User: The target is 1,4-dihydroxy-2-naphthoyl-CoA hydrolase from Planctomycetota.

Target sequence: MGPFRWERRVEFCETDAAGIAHFSSLFQYMEQAEHALLRSVGASVFSHDEHSVTWPRVHVQADFLGPATFEDTVSIEVRILKIGSSSIRYGFALHGPRGPVAKGESVSVCCRRVRDPNGMVTLEKVSVPASLHSALTPYLA

Starting minibinder: GRHITLNEETFRAYEAEYRREHRFFSEAARRGDREAQRRVAALEESYARFSRMKANFPPNMPYDD

Here is the predicted structure of the unmutated complex.
Amino acid sequence: MGPFRWERRVEFCETDAAGIAHFSSLFQYMEQAEHALLRSVGASVFSHDEHSVTWPRVHVQADFLGPATFEDTVSIEVRILKIGSSSIRYGFALHGPRGPVAKGESVSVCCRRVRDPNGMVTLEKVSVPASLHSALTPYLA
Amino acid sequence: GRHITLNEETFRAYEAEYRREHRFFSEAARRGDREAQRRVAALEESYARFSRMKANFPPNMPYDD
Repeated sequence: MGPFRWERRVEFCETDAAGIAHFSSLFQYMEQAEHALLRSVGASVFSHDEHSVTWPRVHVQADFLGPATFEDTVSIEVRILKIGSSSIRYGFALHGPRGPVAKGESVSVCCRRVRDPNGMVTLEKVSVPASLHSALTPYLA
Repeated sequence: GRHITLNEETFRAYEAEYRREHRFFSEAARRGDREAQRRVAALEESYARFSRMKANFPPNMPYDD
């Protein structure tokens, strides 16, 4: 199966004074595309249920290859590079109307929320759910 | 092409850039410059989104690679 594909338009607030999307906005596009993939396979990245998993990011990097400007449509391809015991590594390729914009990677870790006796919430690593692992396999690069 | 890894140093550098840009446009915005006013609002919105992304980076969580 090919990569997961998602699109969005560059909005004014995402650009600098020259009308070029800032690198921080491009990282947000990658996050949004990752969430869109997870949503498409029935996984939620935000839940108030204390038995659900959460996905903190522990690594994010990208190479910025060319500009995206206000009103451009940016397409984002998402691939799964690796499914570890408690982690998922994603690959991203961003393209605009004039060619490649960025290529990135992120790692998220599967955690549950643990409440201590003082009411503080901490994160504990847990295994990637088997159903999610199976659902993501078609996107393995 | 420019390579960026998100970490404490890059978050700090971006915050410093944001504060410089915000200060720069805020002077003109206070004088009634409409373009500067729109730019300040855009900067604030973008920084709020970036701050939420930063908050999702827990310190020192080991992982398989």

Reply: All structures and binding effects described here are computed predictions, not laboratory measurements.

User: What's the binding outcome of R49Y, in the binder's second helix?

Reply: A predicted reduction. Tyrosine still touches target Q28, but trades arginine's salt bridge with target E14 for a hydrogen bond to E31. Elsewhere, binder Y14 and E17 lose target H22, and binder N56 loses its backbone bond to target R57. The ring may shift the fit.

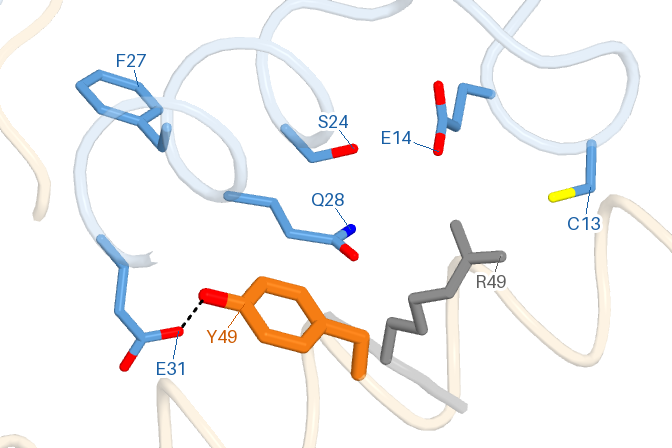
R49Y near target E14, Q28 and E31, with the old side chain gray, the new one orange and target residues blue. These views use one predicted model apiece and draw its polar contacts as dashes; the text counts only contacts that most of the models share.

User: Does binding rise after N56F, later in that helix?

Reply: No, it is predicted to fall. The backbone hydrogen bond to target R57 survives, but the ring adds no packing. Binder E17 and D64 lose their bonds to target H22 and S87, respectively.

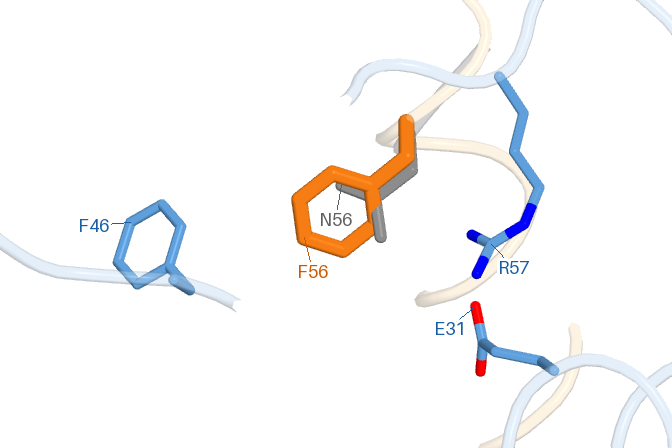
N56F beside target E31, F46 and R57.

User: Does R49N/M53Q/Y63V/D64T bind more tightly or more loosely than the baseline?

Reply: More loosely, in the prediction. Binder Q53 adds hydrogen bonds to target S24 and R57, but N49 cannot form the salt bridge with target E14. In the binder's tail, the smaller V63 loses target H59 and V107, T64 switches from target S87 to K125, and D65 loses its salt bridge with target R89. No single mutation can be blamed.

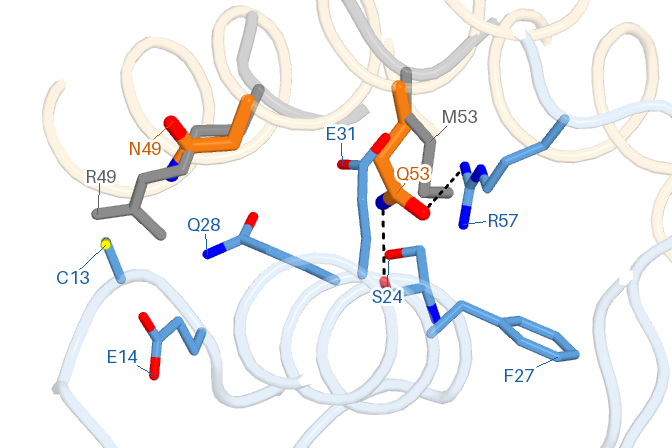
M53Q and R49N near target E14, S24, F27, Q28 and R57.

User: I'm thinking about R2S/R39F/R49Y/D64N. Worth it?

Reply: Probably not; binding is predicted to fall sharply. The mutations span the binder's opening strand, second helix and tail. The design has no reliable modelled placement, so contacts cannot explain the drop.

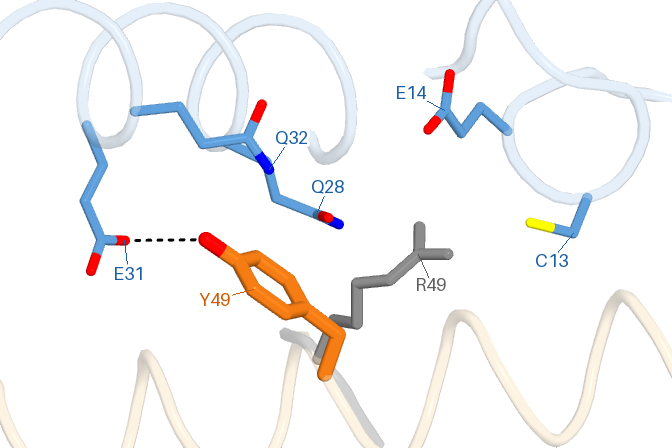
R49Y near target E14, Q28 and E31.

User: Is L6I/E17K/R39E/A42V going to bind worse?

Reply: Yes, far worse by prediction, and again the placement is uncertain. Two charges are reversed, at binder E17, which bonds to target H22, and binder R39, which bonds to the backbone of target T15 and D16. That could hurt, but nothing isolates it.

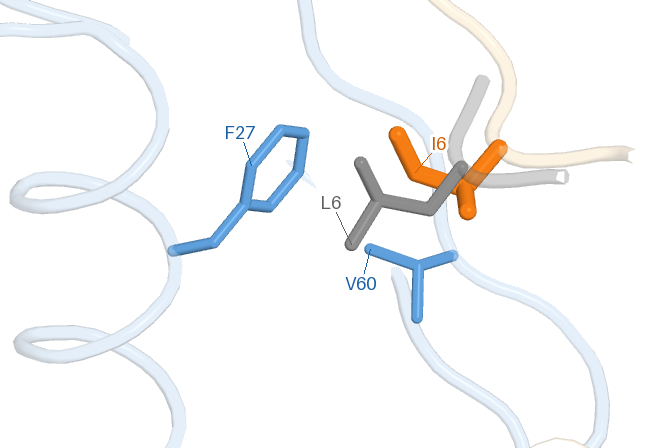
L6I beside target F27 and V60.

User: What does R39Y do, in the second helix?

Reply: It reduces predicted binding. Tyrosine rests against target D16 and A17, giving up arginine's packing on target F12 and its backbone bonds to T15 and D16. This loop seems to suit a long, flexible hydrogen-bond donor.

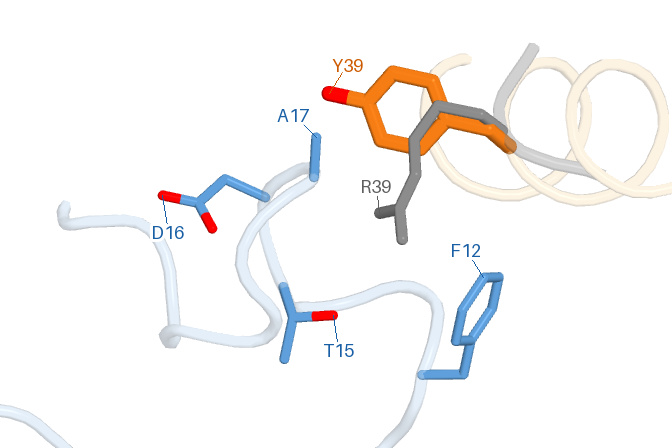
R39Y beside target F12, T15, D16 and A17.

User: Does binding rise after R49G?

Reply: No, the prediction stays flat, and the starting design remains the baseline. Glycine loses the salt bridge with target E14 and only grazes Q28. That bridge therefore looks dispensable, and tyrosine's penalty here more likely comes from accommodating its ring.

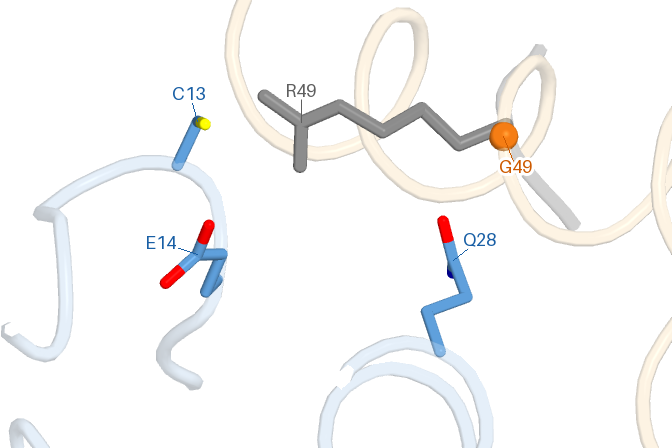
R49G near target C13, E14 and Q28.

User: Is M53F, in the second helix, tighter or looser than the baseline?

Reply: Tighter, as modelled, and it becomes the baseline. Phenylalanine keeps methionine's packing against target F27 and Q28 and also reaches E31 and R57. The broad ring probably fills this site better, although binder Y14 loses its hydrogen bond to target S24.

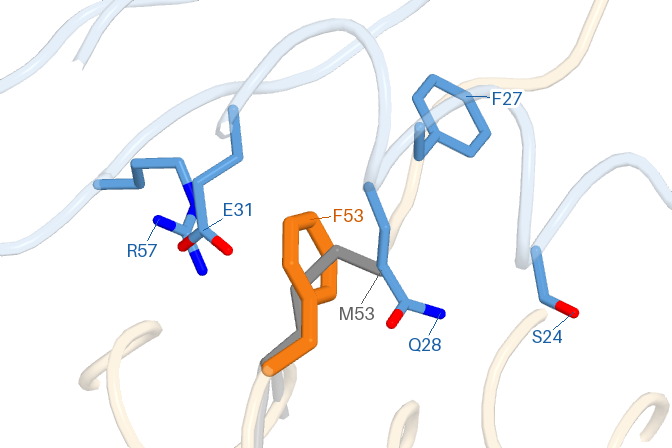
M53F among target F27, Q28, E31 and R57.

User: Is L6V, just after the binder's opening strand, worth making?

Reply: Probably not; predicted binding falls. Valine keeps leucine's packing on target F27 and V60 and the backbone bond to V60, while binder E17 loses target H22. The shorter side chain may fit less snugly, though the local contacts don't show it.

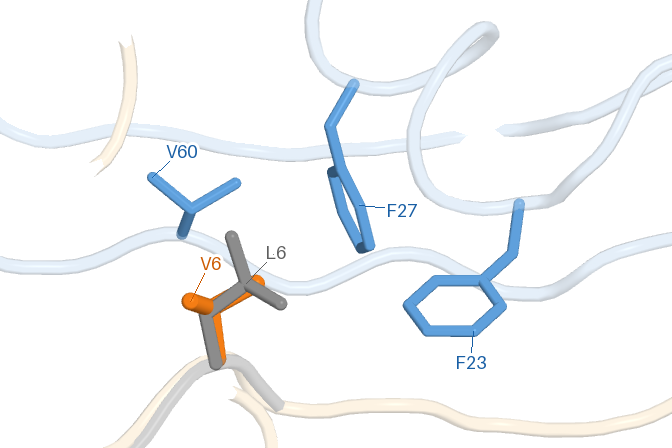
L6V beside target F23, F27 and V60.

User: Will A42I, in the second helix, bind worse?

Reply: Yes, the predicted loss is large. Isoleucine touches target F12 and C13 just as alanine does, but binder R39 comes off target F12 and binder E17 loses target H22. The extra bulk plausibly crowds a close approach between helix and target.

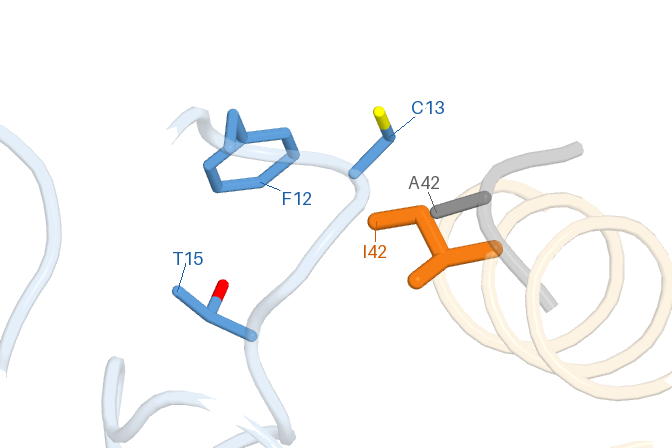
A42I against target F12, C13 and T15.

User: What's the outcome of R38Y/F50H/N56I/P58F?

Reply: A reduction in predicted binding. Binder Y38 keeps target F12, but H50 leaves target S24 and I56 loses the backbone bond to target R57. Binder F58, in the following loop, now makes a backbone bond to that arginine and reaches target L123. The separate effects cannot be untangled.

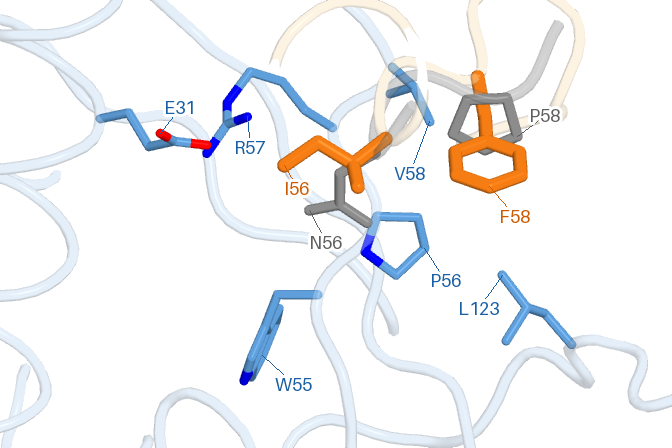
P58F and N56I near target P56, R57 and L123.

User: Does N56G raise binding?

Reply: No, predicted binding falls steeply. The backbone bond to target R57 remains, while binder Y14 and E17 lose target H22. Since phenylalanine also fares worse here, asparagine may help shape the helix end, but the local contacts don't explain the loss.

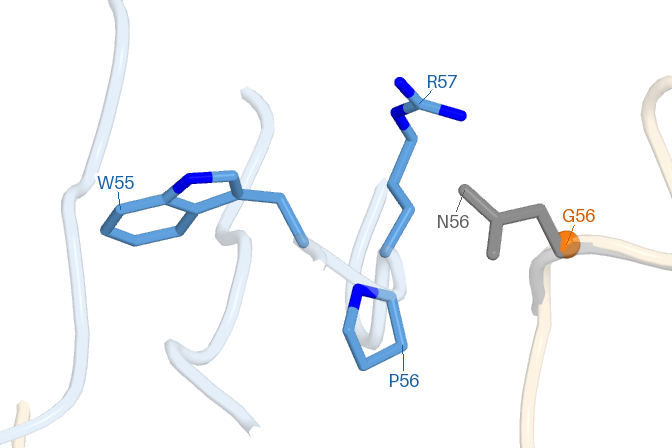
N56G beside target W55, P56 and R57.

User: Does F53L bind more tightly or more loosely?

Reply: Much more loosely, according to the prediction. Leucine only brushes target F27, E31 and R57 and loses Q28, all of which phenylalanine packs against. Hydrophobicity alone seems insufficient; the site apparently rewards reach and a broad surface.

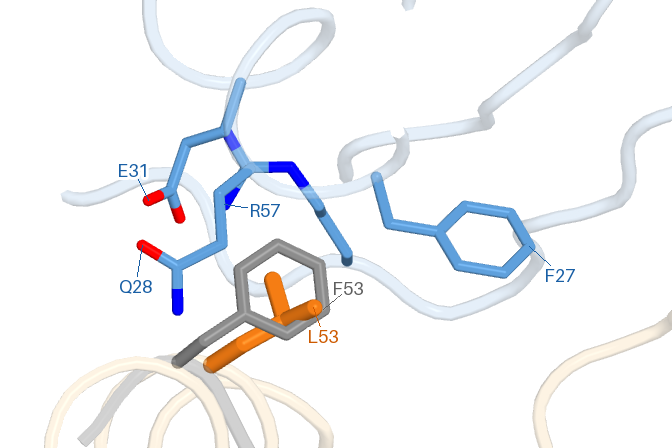
F53L among target F27, Q28, E31 and R57.

User: How about F50K, one helical turn earlier?

Reply: Probably not worthwhile; a large drop in binding is predicted. Lysine still touches target S24 and even adds a hydrogen bond to it. That may be poor compensation for removing an aromatic ring and bringing a charge into the interface.

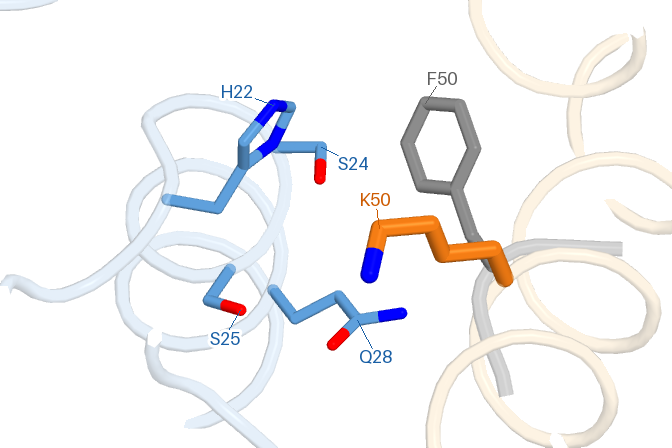
F50K near target H22, S24, S25 and Q28.

User: Is I4M, in the opening strand, going to bind worse?

Reply: No, about equally in the model, so the baseline keeps I4. Methionine preserves the packing on target F23, F27 and F64 and the backbone bond to A62. This aromatic patch seems to accept either hydrophobic side chain.

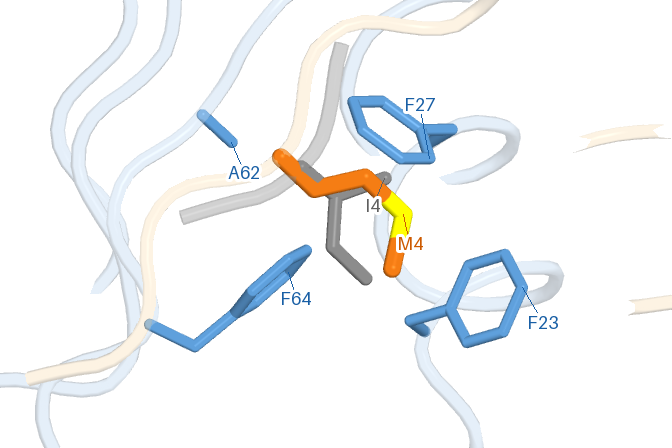
I4M among target F23, F27, A62 and F64.

User: What's the binding outcome of P58H, in the loop after the second helix?

Reply: A predicted improvement, making this the baseline. Histidine keeps proline's contact with target P56 and adds packing on L123 and a backbone bond to R57. Unlike proline, it has a backbone NH to donate, which may explain the gain. P58F makes the same contacts, so its companion mutations may account for that design's decline.

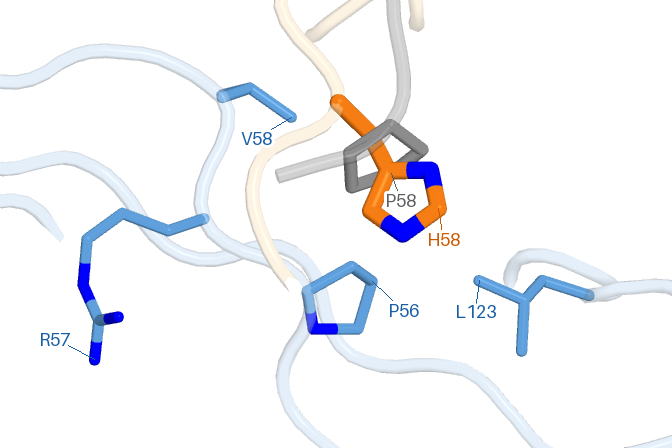
P58H beside target P56, R57, V58 and L123.

User: Does binding rise after R2Y/S46R/R49G/M61I?

Reply: Yes, it is predicted to rise, and all four are kept. Binder Y2 adds packing on target F64 while retaining its backbone bond there. In the second helix, where serine only grazes target C13, R46 lies against target E14 and H22 and bonds to the T15 backbone. G49 gives up the salt bridge with target E14, and I61, in the tail, keeps target P56, V58 and V109 but loses C111 and L123. The new contacts plausibly outweigh the losses, but the credit belongs to the set.

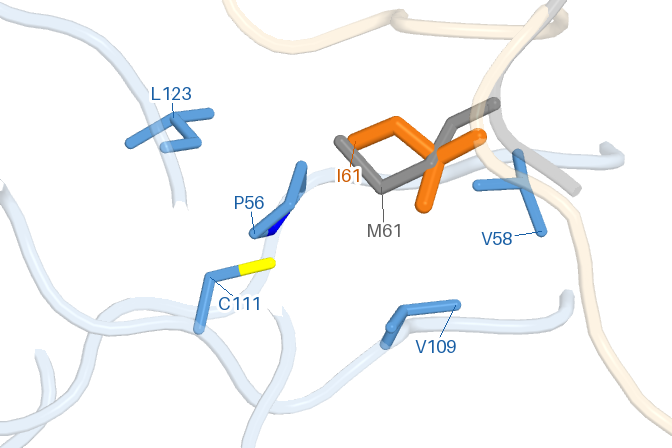
M61I near target P56, V58, V109, C111 and L123.

User: Which design is best overall, and what does this target want?

Reply: The best carries R2Y/S46R/R49G/M53F/P58H/M61I. It is predicted to bind far better than the start, with a confidently modelled interface.

Final sequence: GYHITLNEETFRAYEAEYRREHRFFSEAARRGDREAQRRVAALEERYAGFSRFKANFHPNIPYDD

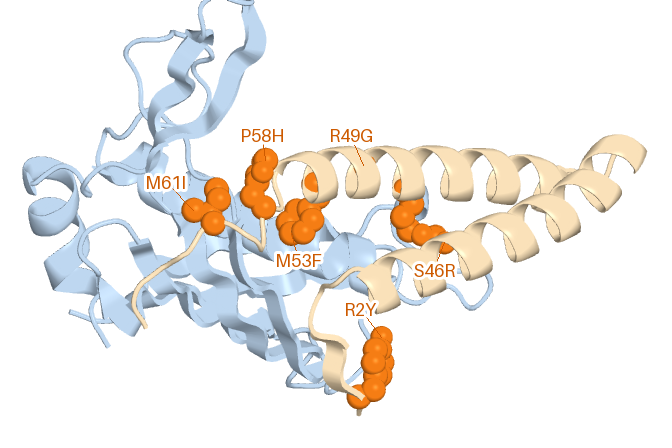
The final complex, with the target pale blue, the binder pale orange and side chains that differ from the start as orange spheres.

The predictions favor a binder whose residues 2, 4 and 6 pair backbones with target F64, A62 and V60. Isoleucine or methionine at 4 and leucine at 6 cover the neighboring hydrophobic patch, while binder Y14 and E17 hold target H22.

Along the second helix, they favor arginine at 39 for the target's T15–D16 backbone, small alanine at 42 against target F12 and C13, phenylalanine at 50 over target S24, and phenylalanine at 53 against target F27 through E31 and R57. Asparagine at 56 and histidine at 58 both make backbone bonds to target R57. Binder F57, I61 and Y63 then pack around target V58, and binder D65 pairs with target R89. Y2 and R46 are supported only as part of their set, and position 49 needs no salt bridge.

The predictions argue against tyrosine at 39 or 49, extra bulk at 42, lysine at 50, valine at 6, leucine at 53, and glycine or phenylalanine at 56.